# Nanobody mutations against a Lachnospiraceae HipA-like C-terminal domain-containing protein

Target sequence: MLPKIEIGPEYLVMESGTSDGTQIKYFKDNNWYKIDRYGGEGQVEELASDILTLTNLPDKDYVKYSQIKINDEFGCMSENFLQPNESFITLYRLYSNIQGGDLATVTARMDYDEAIDYVLEFMDKNAKVDLREYLANTFAMDALILNEDRHFNNLGLIYDGERFRPAPIFDNGKSLFVGNKRYSQEKAMTENKKKAFAKAFSGSFDLNDSYLRKYRSFEFDYDRIESFLKEKISGEDTVYDRLYSLIGVIKL

Starting nanobody, numbered sequentially rather than by an antibody scheme: EVQLVESGGGTVQPGGSLRLSCEVSGTTLKVDIMGWDRQAPGKQRELVATIFDEIFPNYADSVKGRFAISRDKDKNTVYLEMNNLKPEDTAVYYCDVEVLLPALGDSRESWGQGTQVTVSS

This is the structural model for those sequences.
Amino acid sequence: MLPKIEIGPEYLVMESGTSDGTQIKYFKDNNWYKIDRYGGEGQVEELASDILTLTNLPDKDYVKYSQIKINDEFGCMSENFLQPNESFITLYRLYSNIQGGDLATVTARMDYDEAIDYVLEFMDKNAKVDLREYLANTFAMDALILNEDRHFNNLGLIYDGERFRPAPIFDNGKSLFVGNKRYSQEKAMTENKKKAFAKAFSGSFDLNDSYLRKYRSFEFDYDRIESFLKEKISGEDTVYDRLYSLIGVIKL
Amino acid sequence: EVQLVESGGGTVQPGGSLRLSCEVSGTTLKVDIMGWDRQAPGKQRELVATIFDEIFPNYADSVKGRFAISRDKDKNTVYLEMNNLKPEDTAVYYCDVEVLLPALGDSRESWGQGTQVTVSS
Repeated sequence: MLPKIEIGPEYLVMESGTSDGTQIKYFKDNNWYKIDRYGGEGQVEELASDILTLTNLPDKDYVKYSQIKINDEFGCMSENFLQPNESFITLYRLYSNIQGGDLATVTARMDYDEAIDYVLEFMDKNAKVDLREYLANTFAMDALILNEDRHFNNLGLIYDGERFRPAPIFDNGKSLFVGNKRYSQEKAMTENKKKAFAKAFSGSFDLNDSYLRKYRSFEFDYDRIESFLKEKISGEDTVYDRLYSLIGVIKL
Repeated sequence: EVQLVESGGGTVQPGGSLRLSCEVSGTTLKVDIMGWDRQAPGKQRELVATIFDEIFPNYADSVKGRFAISRDKDKNTVYLEMNNLKPEDTAVYYCDVEVLLPALGDSRESWGQGTQVTVSS
């Protein structure tokens, strides 16, 4: 049975229908709450962060999500990861503040490896932050769960008044074919995997992941993940069933 | 609800100075980016200046070296020092704030009502 909360309208931060893919969002008692828009987003957020708890990636390097019902709607909750003195900014916004351009447009005209290097060099020069490990870890997770919505607005930095550091990995809800109309439970996972595309740098999860692989600070234990998933699968095409099947493909 | 209170507009002679301010209230969320836009009669709204936290001021080319943006985080207030004003700077100036939603991958932007700046002899 899912936990539930009733949250009043005074805590509302984002209303539905403002733009495509926008979720209703609340902030209360230093917690973020978002309501599923198309269904499954909150469940994927919880699963993705649960998988990371099975690795040696430090807890501070990713956001933990819990599936919850919010005003009788499915969604998820996460703790605010900012301290009171800290500011947050995405790579997209920081680029436009410093350079005055559109990072997505600029990198779209580059080869994927050139684009990755451009972003790394820009942030090293202008924010004095090394993003190699952060991107390597993020790409590794995105490749495992087939995250189709990793873009420059869910890659972020934290500023503490003196220095920038990478934000924890966050916003994994469009993974495991959530919202993917090309997915079919009647097709083999080997076929379905070909229907998911990475959004930034290249359309290939594997190319993005491999480019920075040597900077990754953790490794997946597929046997441990598989054991975790066996307690969760139902045969009903849940996100747990999908990941279990996907791990089977990867191990072949 | 976010409220933005702008002040400091007015009429000045060419070469004069004004200081605009904008205080943000009605929110417990961290306001990460603050700035100023302007709209002259018959023209499109344009960015004048932005600042992230208290760092990385950025300016439109037309105002570089004449305008200075700054922010007081303790007062949640942004300022625009406008020096050596020209008739071309005549416009309604709007305060602009952006709240970045870190765990949600989204942002929310709000604008003030605007304050008139007029540069004429």

All structures and outcomes here are computed predictions that have not been verified by measurement.

## Trial 1: G105Y

The starting design is the first parent, meaning the best design so far. Its CDR3 residue G105 only grazes the target's N153, N154, F170 and D171. If the binder carries G105Y, is binding predicted to get stronger?

Result: No, predicted binding stays about the same, and the parent is kept. The tyrosine rests against the target's H151 and N153. There seems to be room for a ring here, but its contacts may only repay the loss of glycine's flexibility.

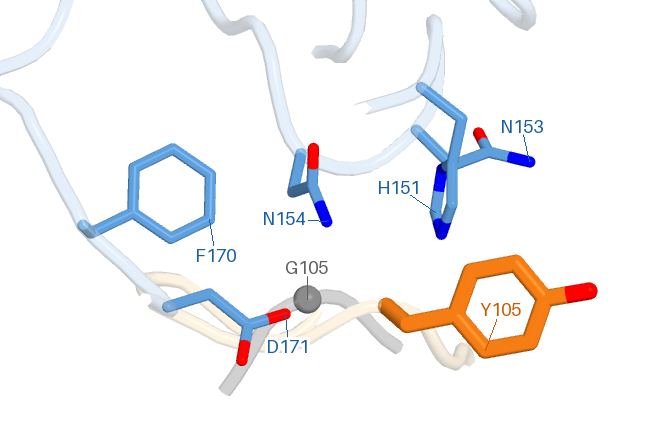
Binder mutation G105Y, with the old side chain in gray, the new one in orange, and target residues H151, N153, N154, F170 and D171 in blue. Throughout, dashed lines are the polar contacts of just the one model drawn; the text follows the consensus of the predictions, so the two can differ.

## Trial 2: F52L

In CDR2, the binder's F52 lies against the target's S87, F88, I89, Y159 and F164. Does F52L leave predicted binding intact?

Result: No, it severely impairs predicted binding, and the parent stays. The variant has no reliable placement on the target, so its contacts cannot be read. Leucine is hydrophobic too, but it probably lacks the reach and flat face needed to cover this largely aromatic patch.

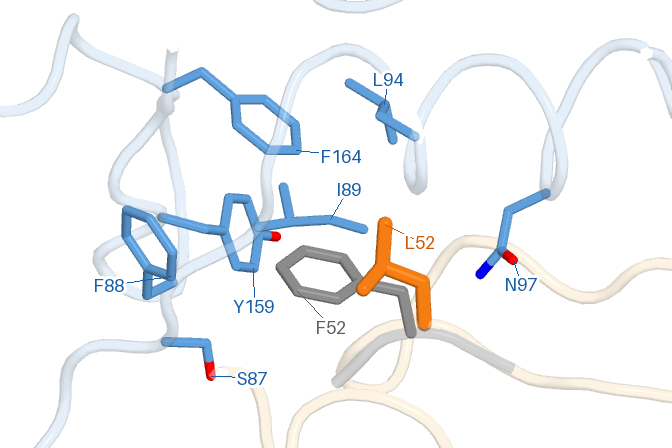
Binder mutation F52L laid onto the parent's pose, with target residues S87, F88, I89, Y159 and F164.

## Trial 3: P102A

The binder's P102, in CDR3, sits against the target's W32, F81, L82 and F88. Is P102A expected to make the binder stick better?

Result: Yes, it improves predicted binding, and this variant becomes the parent. Alanine keeps the contacts with F81, L82 and F88, and its backbone forms a hydrogen bond to the target's W32. Nearby, binder L101 gains contact with target M14, and binder A103 moves from target W32 to F81. Removing the proline ring frees a backbone NH and relaxes the loop, which plausibly lets it settle more closely.

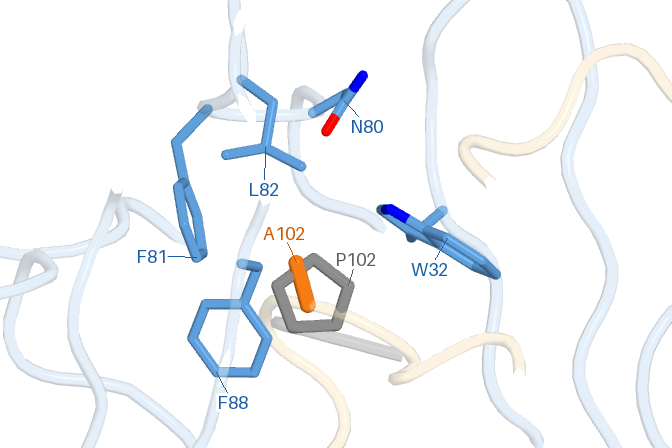
Binder mutation P102A, with target residues W32, F81, L82 and F88.

## Trial 4: F52Y

The binder's F52 contacts the target's strand from S87 to I89, along with Y159 and F164. Is the F52Y variant predicted to be an improvement on the parent?

Result: No, it is a predicted step backward and is dropped. Tyrosine keeps all these contacts and adds a hydrogen bond to the backbone of target S87, but binder A102 loses its hydrogen bond to target W32 and its contact with L82. The hydroxyl may cost more to accommodate in this hydrophobic patch than its new bond returns.

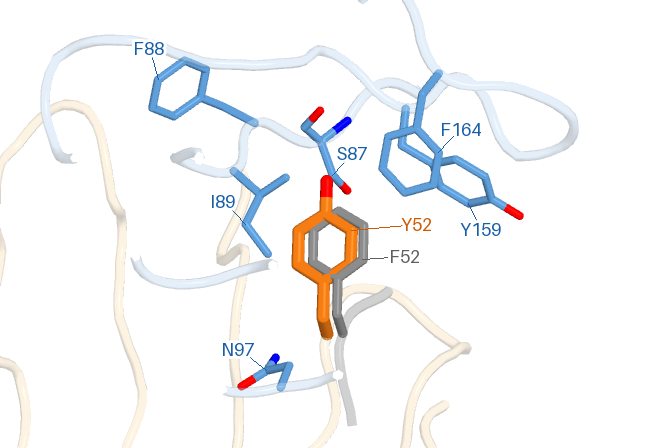
Binder mutation F52Y, with target residues S87, F88, I89, Y159 and F164.

## Trial 5: S107R

The binder's S107, in CDR3, makes only glancing contact with the target's M14. Does S107R improve predicted binding, or is it a liability?

Result: It is a predicted liability, so the parent stands. Arginine still only brushes M14, while binder A102 loses its hydrogen bond to target W32 and its contact with L82. A long, charged side chain that finds no partner may unsettle the loop, though the local contacts offer no clear explanation.

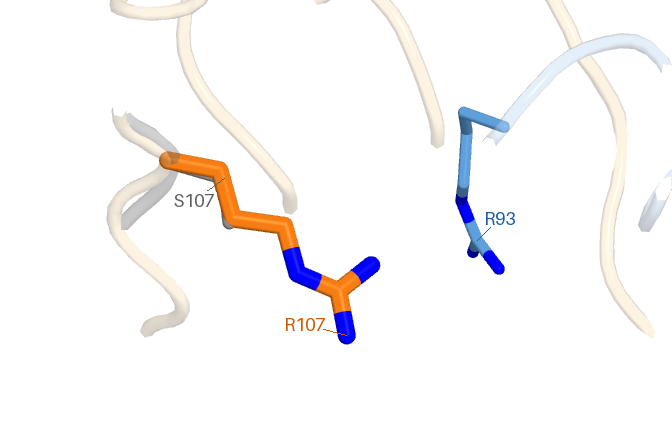
Binder mutation S107R, with target residue R93.

## Trial 6: D32W

In CDR1, the binder's D32 forms a hydrogen bond to the backbone of the target's F88. Is D32W predicted to strengthen or weaken the complex?

Result: It weakens the modelled complex and is not kept. A hydrogen bond to the F88 backbone survives, but the binder shifts on the target, and binder D53 no longer packs against target S87. The bulky indole probably cannot fit beside this strand without displacing its neighbors.

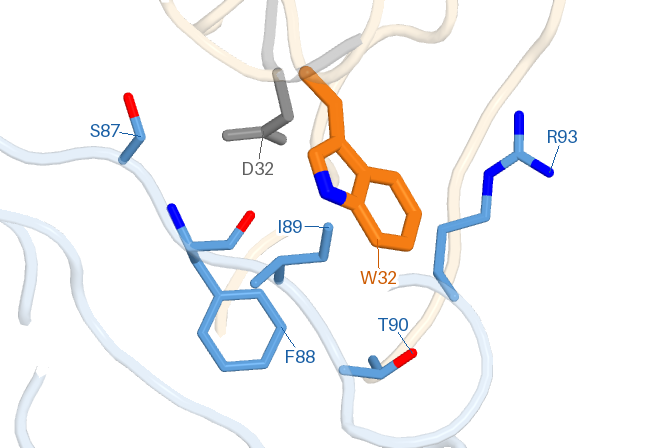
Binder mutation D32W, with the target's strand from S87 to T90 and its R93.

## Trial 7: S107I

The parent still has S107, which just reaches the target's M14. If it carries S107I instead, is binding expected to get stronger?

Result: No, predicted binding is about the same, and the parent is unchanged. Isoleucine only skims the target's M14, R93 and N153. Binder A103 moves from target F81 back to W32, and binder A102 loses the same two interactions as with S107R. Those losses alone therefore seem insufficient to explain a setback. Position 107 appears peripheral, with an uncharged side chain easier to accommodate than arginine.

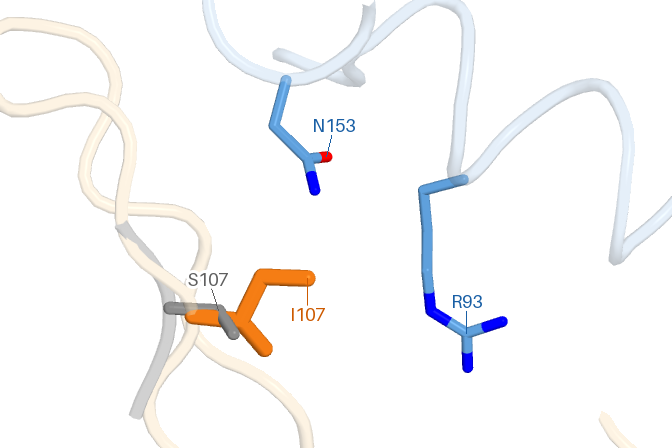
Binder mutation S107I, with target residues R93 and N153.

## Trial 8: F52R

The binder's F52 ring meets the target's S87 and the largely nonpolar F88, I89, Y159 and F164. Does predicted binding survive F52R?

Result: No, predicted binding is badly impaired, and the mutation is discarded. No dependable bound arrangement emerges. Arginine is long enough to reach the patch, but it would probably bury a positive charge among residues that cannot balance it.

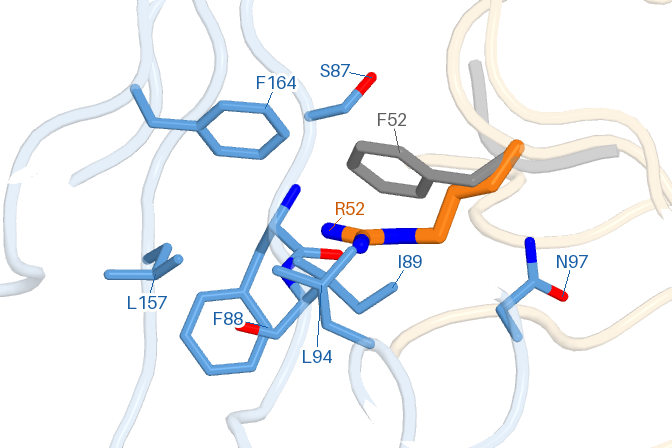
Binder mutation F52R laid onto the parent's pose, with target residues S87, F88, I89, L94 and F164.

## Trial 9: F52A

Alanine at binder position 52 leaves only a methyl group where phenylalanine touches the target's S87, F88, I89, Y159 and F164. Is F52A predicted to help the binder hold on?

Result: No, it makes predicted binding far worse, and the parent remains. Again the binder cannot be placed with confidence. Leucine, arginine and alanine all lose the pose, while tyrosine keeps it at a cost. Together they suggest that this site needs an aromatic ring, preferably one without a polar tip.

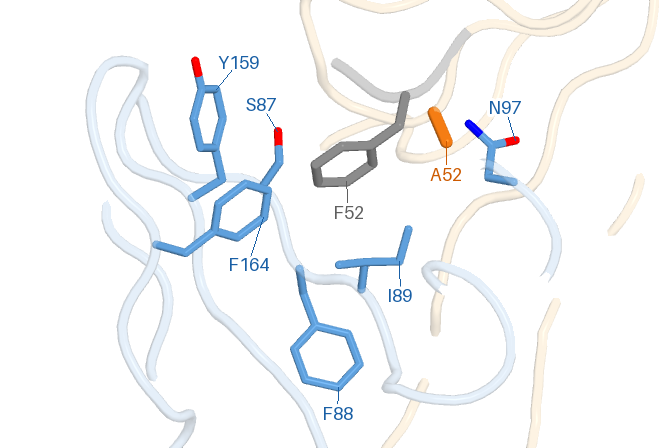
Binder mutation F52A laid onto the parent's pose, with target residues S87, F88, I89, Y159 and F164.

## Trial 10: L100M

In CDR3, the binder's L100 rests on the target's F88 and I89. Is the L100M variant predicted to improve on the parent?

Result: Yes, it is a predicted improvement and becomes the new parent, carrying P102A and L100M. Methionine keeps the contact with F88, gives up I89, and reaches the target's T90 and R93. Its longer, unbranched side chain probably follows the surface from strand to helix more easily than leucine does.

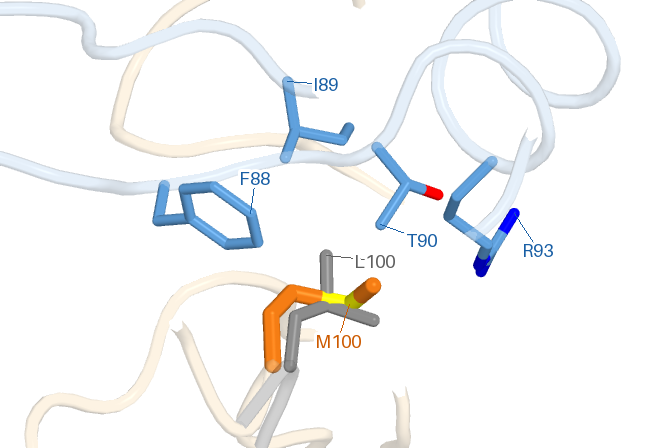
Binder mutation L100M, with target residues F88, I89, T90 and R93.

## Trial 11: D32W

In the parent that now carries M100, binder D32 still forms a hydrogen bond to the backbone of target F88. In this setting, is D32W a predicted gain or a liability?

Result: It is a predicted liability again and is left out. This time the tryptophan loses the hydrogen bond and lies against the target's E86 and S87, while binder E98 gains packing against target R93. The details differ from trial 6, but both outcomes suggest that a small polar residue suits the edge of this strand better than a large ring.

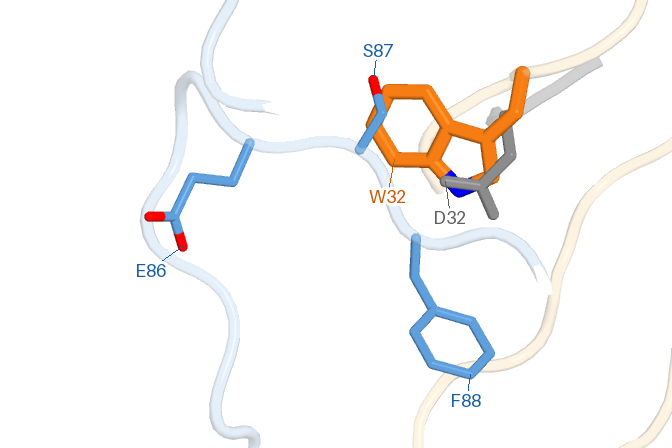
Binder mutation D32W, with target residues E86, S87 and F88.

## Trial 12: I55W

The binder's I55, in CDR2, touches the target's Y159 and F164, as F52 does. Does I55W strengthen or weaken the modelled complex?

Result: It weakens the modelled complex greatly, so the parent is retained. The variant yields no trustworthy pose. An indole might seem a good partner for two aromatic residues, but it is probably too large here and may crowd the patch that F52 occupies.

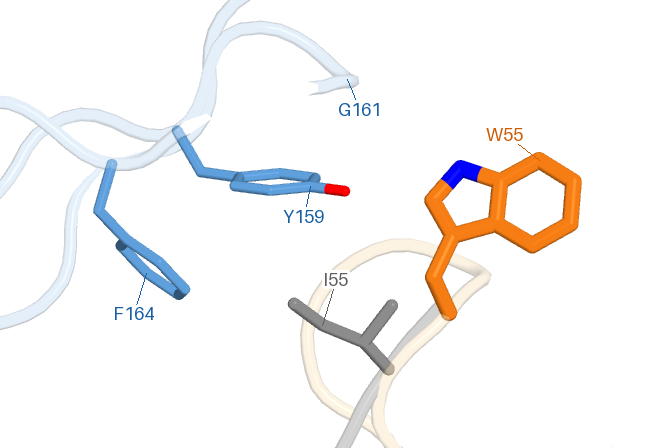
Binder mutation I55W laid onto the parent's pose, with target residues Y159, G161 and F164.

## Trial 13: N58S

The binder's N58, in CDR2, leans on N97 in a target helix. Would a binder carrying N58S be predicted to bind more strongly?

Result: No, predicted binding stays roughly level, and the parent keeps N58. The shorter serine hardly reaches N97. Since most of the contact disappears without a clear penalty, it probably contributes little.

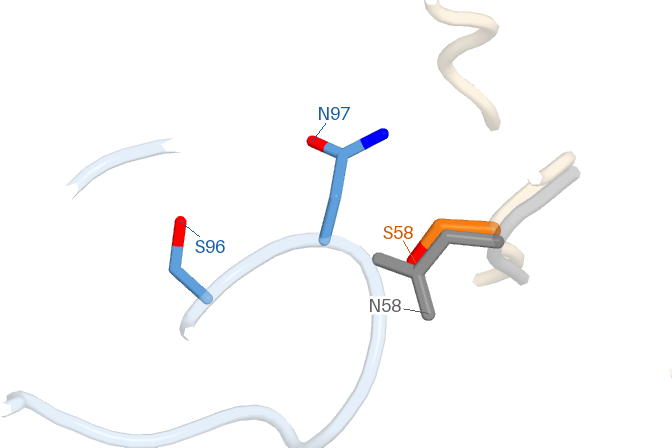
Binder mutation N58S, with target residues S96 and N97.

## Trial 14: L104S

In CDR3, the binder's L104 lies against the target's K25, W32 and K34. Does L104S leave predicted binding intact?

Result: Yes, and it improves predicted binding greatly, making this variant the new parent. Serine gives up leucine's packing and forms a hydrogen bond to target K25. The backbone of binder A103 switches its hydrogen bond from target Y65 to K34. Farther away, binder K30 trades a hydrogen bond to the backbone of target P84 for contact with E86, and binder R108 stops packing against target V13. A small hydroxyl side chain probably suits the two lysines better than leucine does and gives the loop room to reseat.

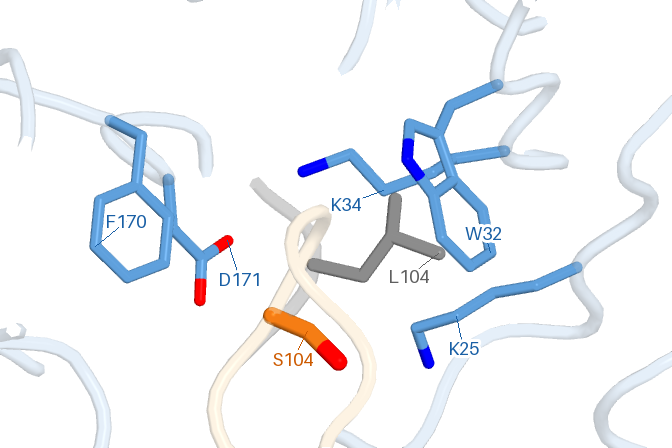
Binder mutation L104S, with target residues K25, W32, K34, F170 and D171.

## The final design and what this target wants

The best design carries L100M, P102A and L104S, all in CDR3. It is predicted to bind far better than the starting nanobody, and its interface is modelled with confidence.

Final sequence: EVQLVESGGGTVQPGGSLRLSCEVSGTTLKVDIMGWDRQAPGKQRELVATIFDEIFPNYADSVKGRFAISRDKDKNTVYLEMNNLKPEDTAVYYCDVEVMLAASGDSRESWGQGTQVTVSS

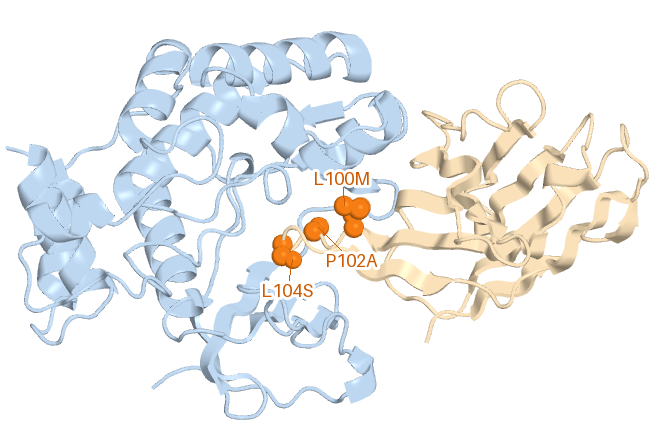
The whole final complex, with the target in pale blue, the binder in pale orange, and the side chains that differ from the start as orange spheres.

In CDR2, the predictions favor phenylalanine at 52 and a compact hydrophobic residue such as isoleucine at 55, both against the target's Y159 and F164. In CDR1, they favor keeping the small, polar D32 beside the backbone of target F88.

In CDR3, they favor flexible methionine at 100 against the target's F88 and R93, alanine at 102 against F81, L82 and F88, and serine at 104 as a hydrogen-bond partner for K25. The final model also has salt bridges from binder E98 to target R93 and from binder D106 to target K25, and hydrophobic contacts through binder L29, F56 and L101, although no trial tests these positions.

The predictions argue against replacing F52, especially with a nonaromatic residue, and against tryptophan at 32 or 55 and arginine at 107. Serine at 58, tyrosine at 105 and isoleucine at 107 appear tolerated but bring no gain. Overall, they favor preserving the hydrophobic CDR2 contacts and fitting CDR3 to the target's shape and polarity, with no benefit from bulk alone.